Shaping a minibinder for an XRE family transcriptional regulator

The starting design is a 93-residue minibinder that rests its first two helices against an XRE family transcriptional regulator from Bacteroidota. Every structure here is computed, and every rise, fall or standstill in binding is an estimate rather than a measurement.

Target sequence: MGRKPNYKDEEGLKAFGKRLRELRLEKGVTQESLAYSTDLALSQIGRIERGEIGASISFVFLFASTLGVEPKDFFDFKKESVQK

Starting design: MSEREEELKAYSELREFFRKQGYEDEEFDDIMEDIFTVFEIIGKKSKRFEYKGPPYSLEFRRDENGDLVYVKITLNGKESPISYKGLKNLFNQ

Co-folded model of the target and the binder:
Amino acid sequence: MGRKPNYKDEEGLKAFGKRLRELRLEKGVTQESLAYSTDLALSQIGRIERGEIGASISFVFLFASTLGVEPKDFFDFKKESVQK
Amino acid sequence: MSEREEELKAYSELREFFRKQGYEDEEFDDIMEDIFTVFEIIGKKSKRFEYKGPPYSLEFRRDENGDLVYVKITLNGKESPISYKGLKNLFNQ
């Protein structure tokens, strides 16, 4: 693999964060409850849901177990191909 | 009760205050993000701040050392029932 410029995957982070928020709300879980269960700061939950920061893959698994969903459910979206 | 537990409890009580006024959790989440942004940007430069607009009113004051001494959130003319200590912990981060 050759070196690529550091590409910010803002579209992917926003899509993930949107799914996290949707699934959390569907399960009736508040942001503060999710923060408590995951030991993340309350502000971090909000930023992840808005796609402002990413979550580590370990936290993706923790979100899934906490919400009672499958990890793949956070990626149940179509990301548009990069087009020039 | 730890500072973290007091902070999360105060946040949950504020959510319930909004729920009783008919706000959905997603609306509350959005409003709180706006308020945090106000504190991060505007609060640093002013000893007093007041915003009176829909959907909420926000007032705060700082002493000469820059410490918050007063925070009030009002929704539909009703003041938040949460103690100033709980609210100050939320907004001093």

The binder's first helix runs past target E32, while its second turns acidic side chains toward target R21, R24 and R50. Each mutant is made from, and compared with, the best design so far, called the template.

Binder N89, in the third helix, has no lasting contact with the target. Tighter or looser binding after N89I? Neither, really, by prediction. Isoleucine finds no partner either, which probably explains why trading a polar side chain for a greasy one matters so little here. The template stays.

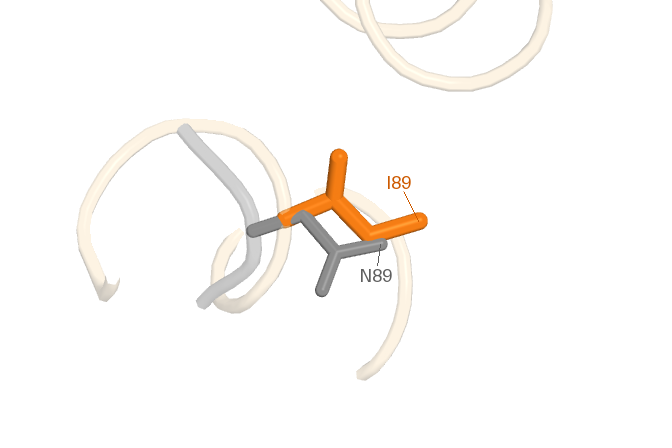
N89I, with no target residue near enough to draw; close-ups show the old side chain in gray, the new one in orange and target residues in blue. The close-ups each come from a single predicted structure, whose polar contacts are dashed; the text counts only contacts that most of the models share.

Binder S12, in the first helix, lies against target E32. Is S12F an upgrade? No, a predicted downgrade, and it is dropped. The mutant cannot be placed on the target with confidence, so its contacts are unknown. A phenyl ring may be too bulky for the space serine occupies.

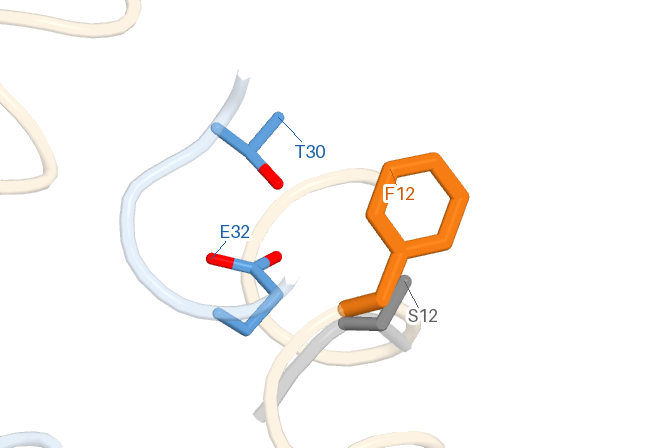
S12F beside target T30 and E32.

And S12T, at that same serine against target E32: good idea or bad idea for binding? Bad idea; predicted binding drops, and serine stays. Again no reliable placement emerges. Threonine keeps the hydroxyl and adds only a methyl, so the fit may be very close, though its branched side chain also suits a helix poorly.

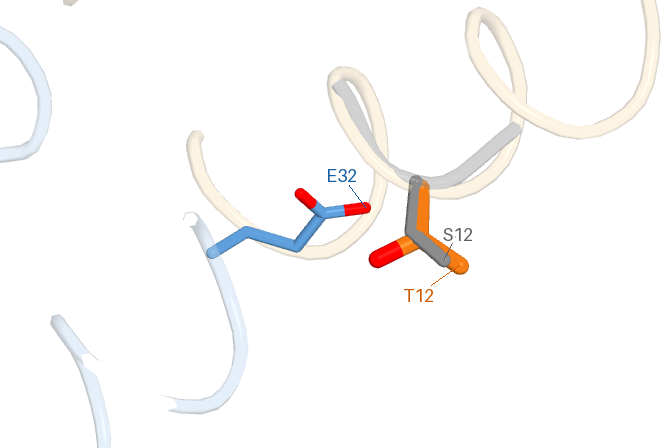
S12T beside target E32.

Binder R4, in the first helix, forms a salt bridge with target D39 and hydrogen bonds to the backbone of target A35 and L40. In the second helix, binder E26 leans on target L25, and binder E40 has no stable partner. What would you expect R4G, E26L and E40D to do together? Probably weaken binding, the prediction says, so none is kept. The docking becomes uncertain. Glycine cannot replace arginine's side-chain bonds and tends to loosen helices, making R4G a suspect, but the blame cannot be divided.

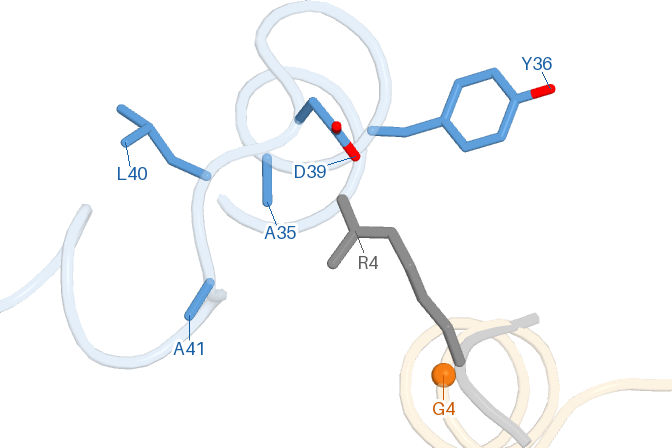
R4G, laid onto the template's pose, with target A35, Y36, D39, L40 and A41.

Along the binder's second helix, E26 touches target L25, D29 pairs with target R24 and rests against target Q31, and E33 pairs with target R50. Does combining E26D, D29S and E33H hurt binding? Yes, it is predicted to, and the template stands. No dependable pose is found. Serine and histidine remove negative charge opposite the target's arginines, a plausible cause, although no mutation is isolated.

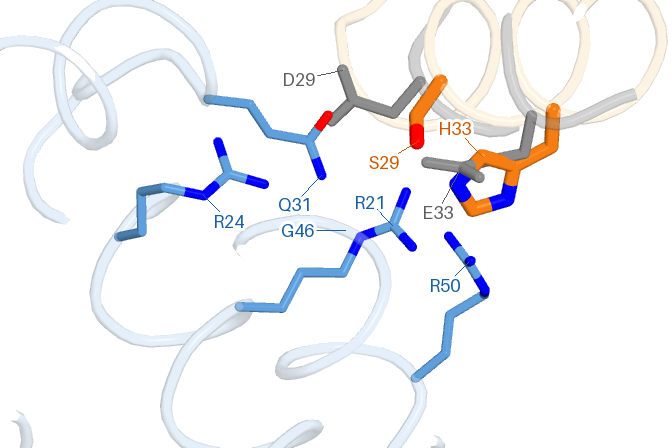
E33H and D29S, laid onto the template's pose, with target R21, R24, Q31 and R50.

Binder Y11, in the first helix, lies across target E32 and L42. Tighter or looser after Y11E? Neither, really: computed binding is about level, and the mutation is not kept. The binder adopts a different pose, however, in which its E11 has no steady contact. An acid might be unwelcome beside target E32, and a similar result in another pose does not show that tyrosine is dispensable in the original one.

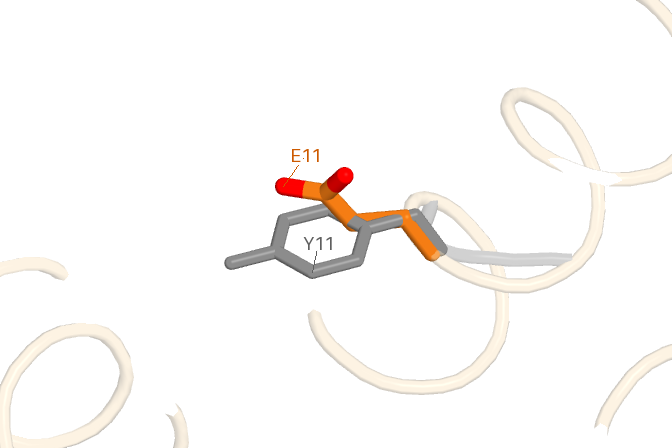
Y11E, with the template laid onto the new pose and no target residue near enough to draw.

In the first helix, binder R4 holds target A35, D39 and L40, binder R15 touches target T30 and forms a salt bridge with target E32, and binder R19 grazes target T30. Is the set R4E, R15Y and R19K an upgrade? No, more of a predicted sidegrade, and it is left behind. The pose shifts here too, and none of the new side chains engages the target. Losing the charge pairs may favor another arrangement, but the contacts do not explain why binding holds.

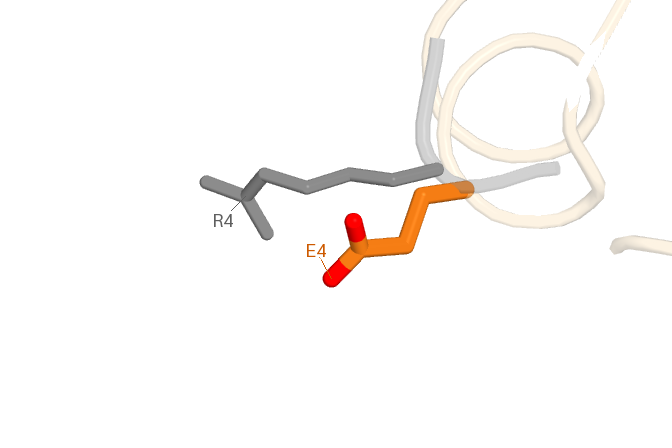
R4E, with the template laid onto the new pose and no target residue near enough to draw.

Binder E26 rests its charged side chain on target L25. E26A by itself: good idea or bad idea? Good idea; predicted affinity rises, and this mutant becomes the template. Alanine only brushes the leucine. It favors helices and may spare the cost of holding a charge against a greasy surface. Leucine and aspartate were tried here only alongside other mutations, so they cannot test that explanation.

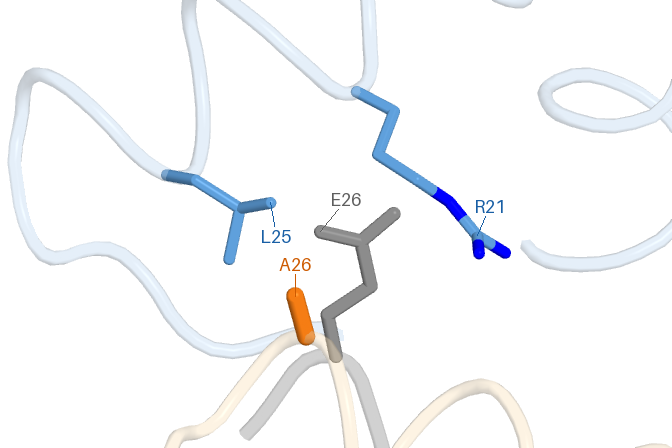
E26A near target R21 and L25.

Binder E33, in the second helix, lies against target R50 and forms a salt bridge with it. What should E33D do to binding, if anything? Probably strengthen it, and by a large predicted margin, so it joins E26A in the template. Aspartate keeps its hold on target R50 and also pairs with target R21. Being one carbon shorter, it seems to set the same charge where both arginines can share it. Elsewhere, binder L8 now meets target L42, and binder E40 pairs with target R47 while coming close to the like charge of target E52.

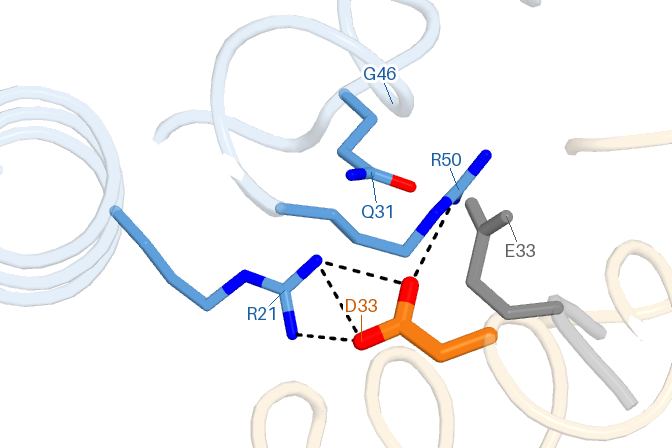
E33D among target R21, Q31, G46 and R50.

Back in the first helix, binder R4 grips target A35, D39 and L40. Binder Y11 covers target E32 and L42 and now hydrogen bonds to target Q31, and binder S12 adjoins target E32. Does combining R4D, Y11N and S12R hurt binding? Yes, severely by prediction, and all are discarded. The mutant has no trustworthy placement. It would put an acid near target D39, remove an aromatic surface and enlarge position 12, any of which could contribute.

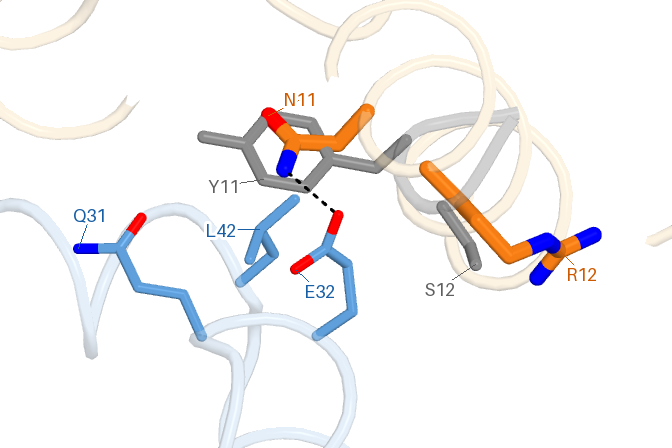
Y11N and S12R near target Q31, E32 and L42.

Binder D33 bridges target R21 and R50. Tighter or looser after D33A? Looser, the prediction says, so aspartate stays. Alanine still touches target R50, but the salt bridges are gone. Read with the glutamate result, this suggests that the position benefits from a short side chain carrying negative charge, and that smallness alone is not enough.

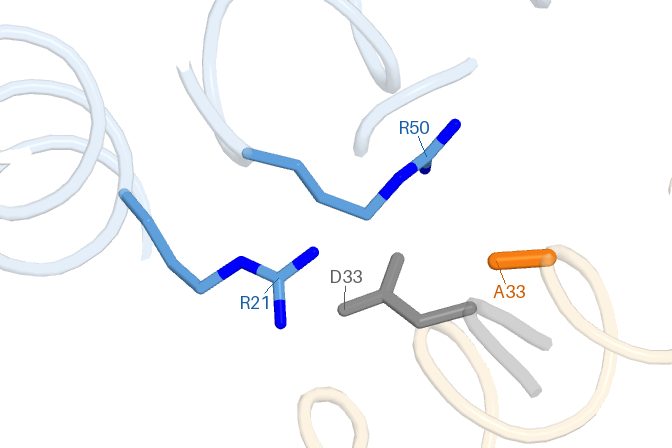
D33A beside target R21 and R50.

Binder T37 in the second helix and G53 in the first strand make no lasting target contact, while binder E40 pairs with target R47 near target E52. Is the set T37E, E40D and G53A an upgrade? Yes, a predicted upgrade, and all enter the template. The contacts do not explain it. Binder E37 and A53 have no steady partner, and binder D40 loses the salt bridge while remaining near target E52. No single mutation can claim the gain.

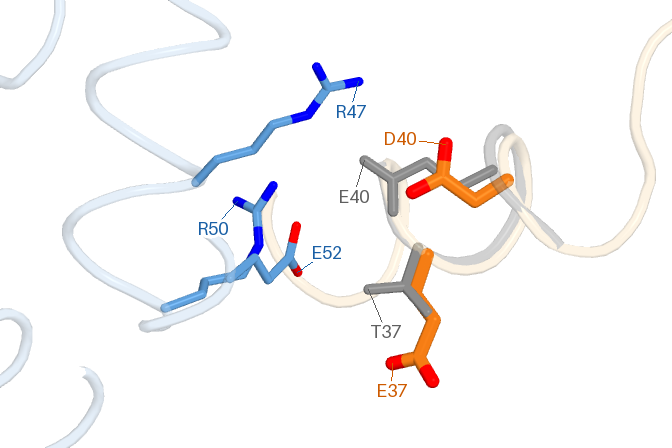
E40D and T37E with target R47, R50 and E52.

Binder L58 in the second strand, Y70 in the third and I82 in a loop all lack stable contact with the target. L58F, Y70K and I82V together: good idea or bad idea? Good idea; computed affinity rises, and the set is carried forward. The new residues do not engage the target either, but binder E37 now lies against target R50 and forms a salt bridge with it, despite nearing target E52. The mutations may act indirectly by adjusting how the fold supports the second helix.

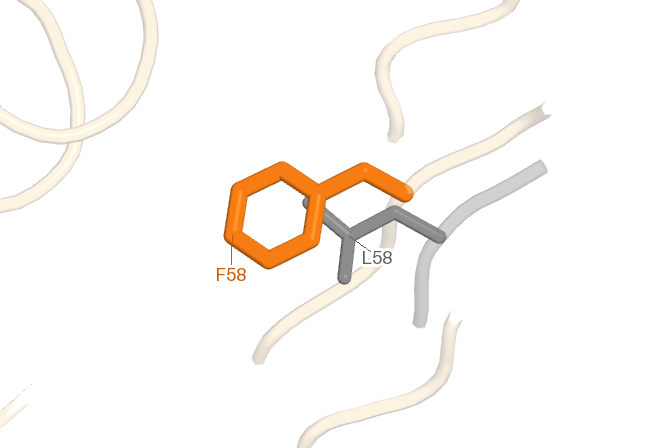
L58F, with no target residue near enough to draw.

In the second helix, binder F36 just skims target R50 and binder I41 has no steady target contact, nor does binder D67 in a loop. What would you expect from F36Y, I41K and D67N? Probably nothing, as predicted binding hardly moves, and the template remains. The tyrosine skims the same arginine and the others stay unengaged, which fits a peripheral role. Binder Q93 loses touch with target S43, and binder R15 comes near the like charge of target R24, with no evident net cost.

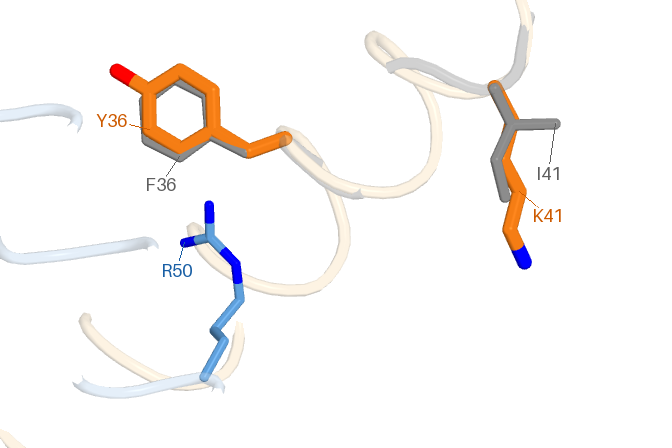
F36Y and I41K with target R50.

Binder R15 lies along target T30 and E32, forming a salt bridge with the glutamate. Does R15N hurt binding? Yes, the predicted loss is large, and arginine is retained. Asparagine hydrogen bonds to target E32 but gives up the charge pair and the contact with target T30, while binder K44 ends up near the like charge of target R47. This pose appears to need arginine's reach and charge. The earlier mutant containing R15Y held level, but with other mutations and in another pose.

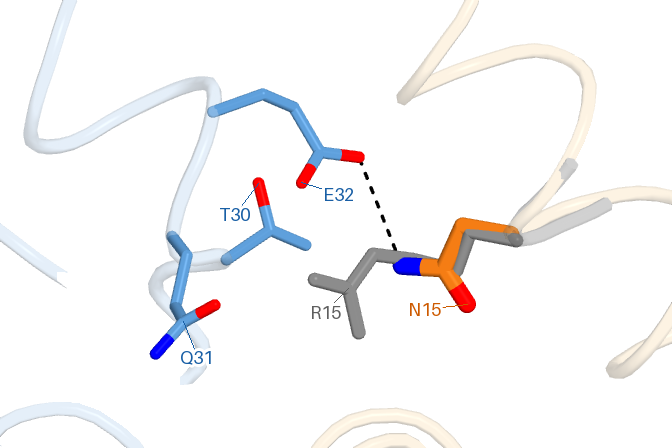
R15N with target T30, Q31 and E32.

Binder D34 in the second helix and D67 in its loop have no lasting target partner, and binder F36 lightly meets target R50. Tighter or looser after D34K, F36Y and D67N? Neither, really, by prediction, so none is adopted. The lysine and asparagine make no steady contact, and the tyrosine only grazes target R50. Binder E37 loses its hold on that arginine, suggesting that this salt bridge is a secondary one.

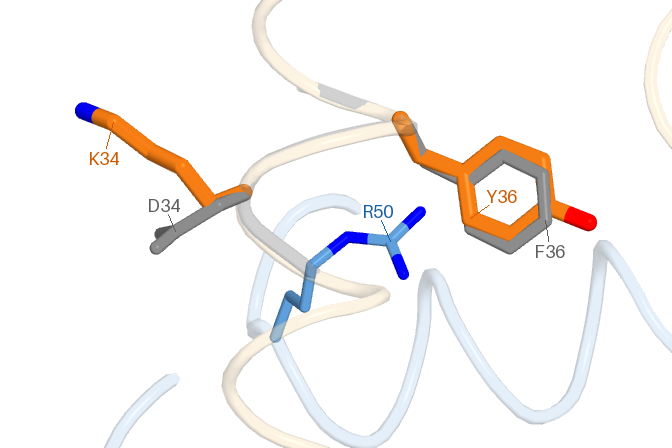
F36Y and D34K with target R50.

The best design overall carries E26A, E33D, T37E, E40D, G53A, L58F, Y70K and I82V. It is predicted to bind far better than the start, with a confidently modelled interface in which binder D40 does pair with target R47.

Final design: MSEREEELKAYSELREFFRKQGYEDAEFDDIMDDIFEVFDIIGKKSKRFEYKAPPYSFEFRRDENGDLVKVKITLNGKESPVSYKGLKNLFNQ

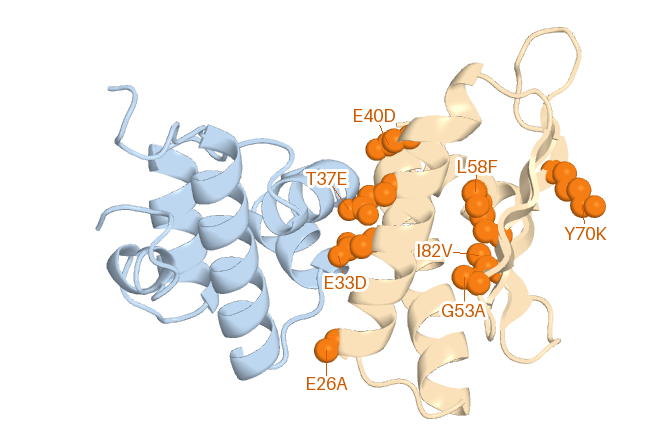
The final complex, with the target pale blue, the binder pale orange and side chains that differ from the start as orange spheres.

So what does this target want from a binder? On the first helix, the predictions favor arginine at 15 against target E32, with a small serine beside it at 12. The favored pose also keeps arginine at 4 for target D39 and the nearby backbone, and L8 and Y11 as the binder's hydrophobic cover for target L42. On the second helix, they favor alanine at 26 near target L25 and acids facing the target's arginines. The clearest case is aspartate at 33, shared by target R21 and R50. Binder D29 and D30 pair with target R24 and R21, while binder E37 and D40 make less consistent links to target R50 and R47.

The predictions argue against enlarging binder position 12, swapping the arginine at 15 for a short neutral side chain, or stripping negative charge from the second helix where it meets target R21, R24 and R50.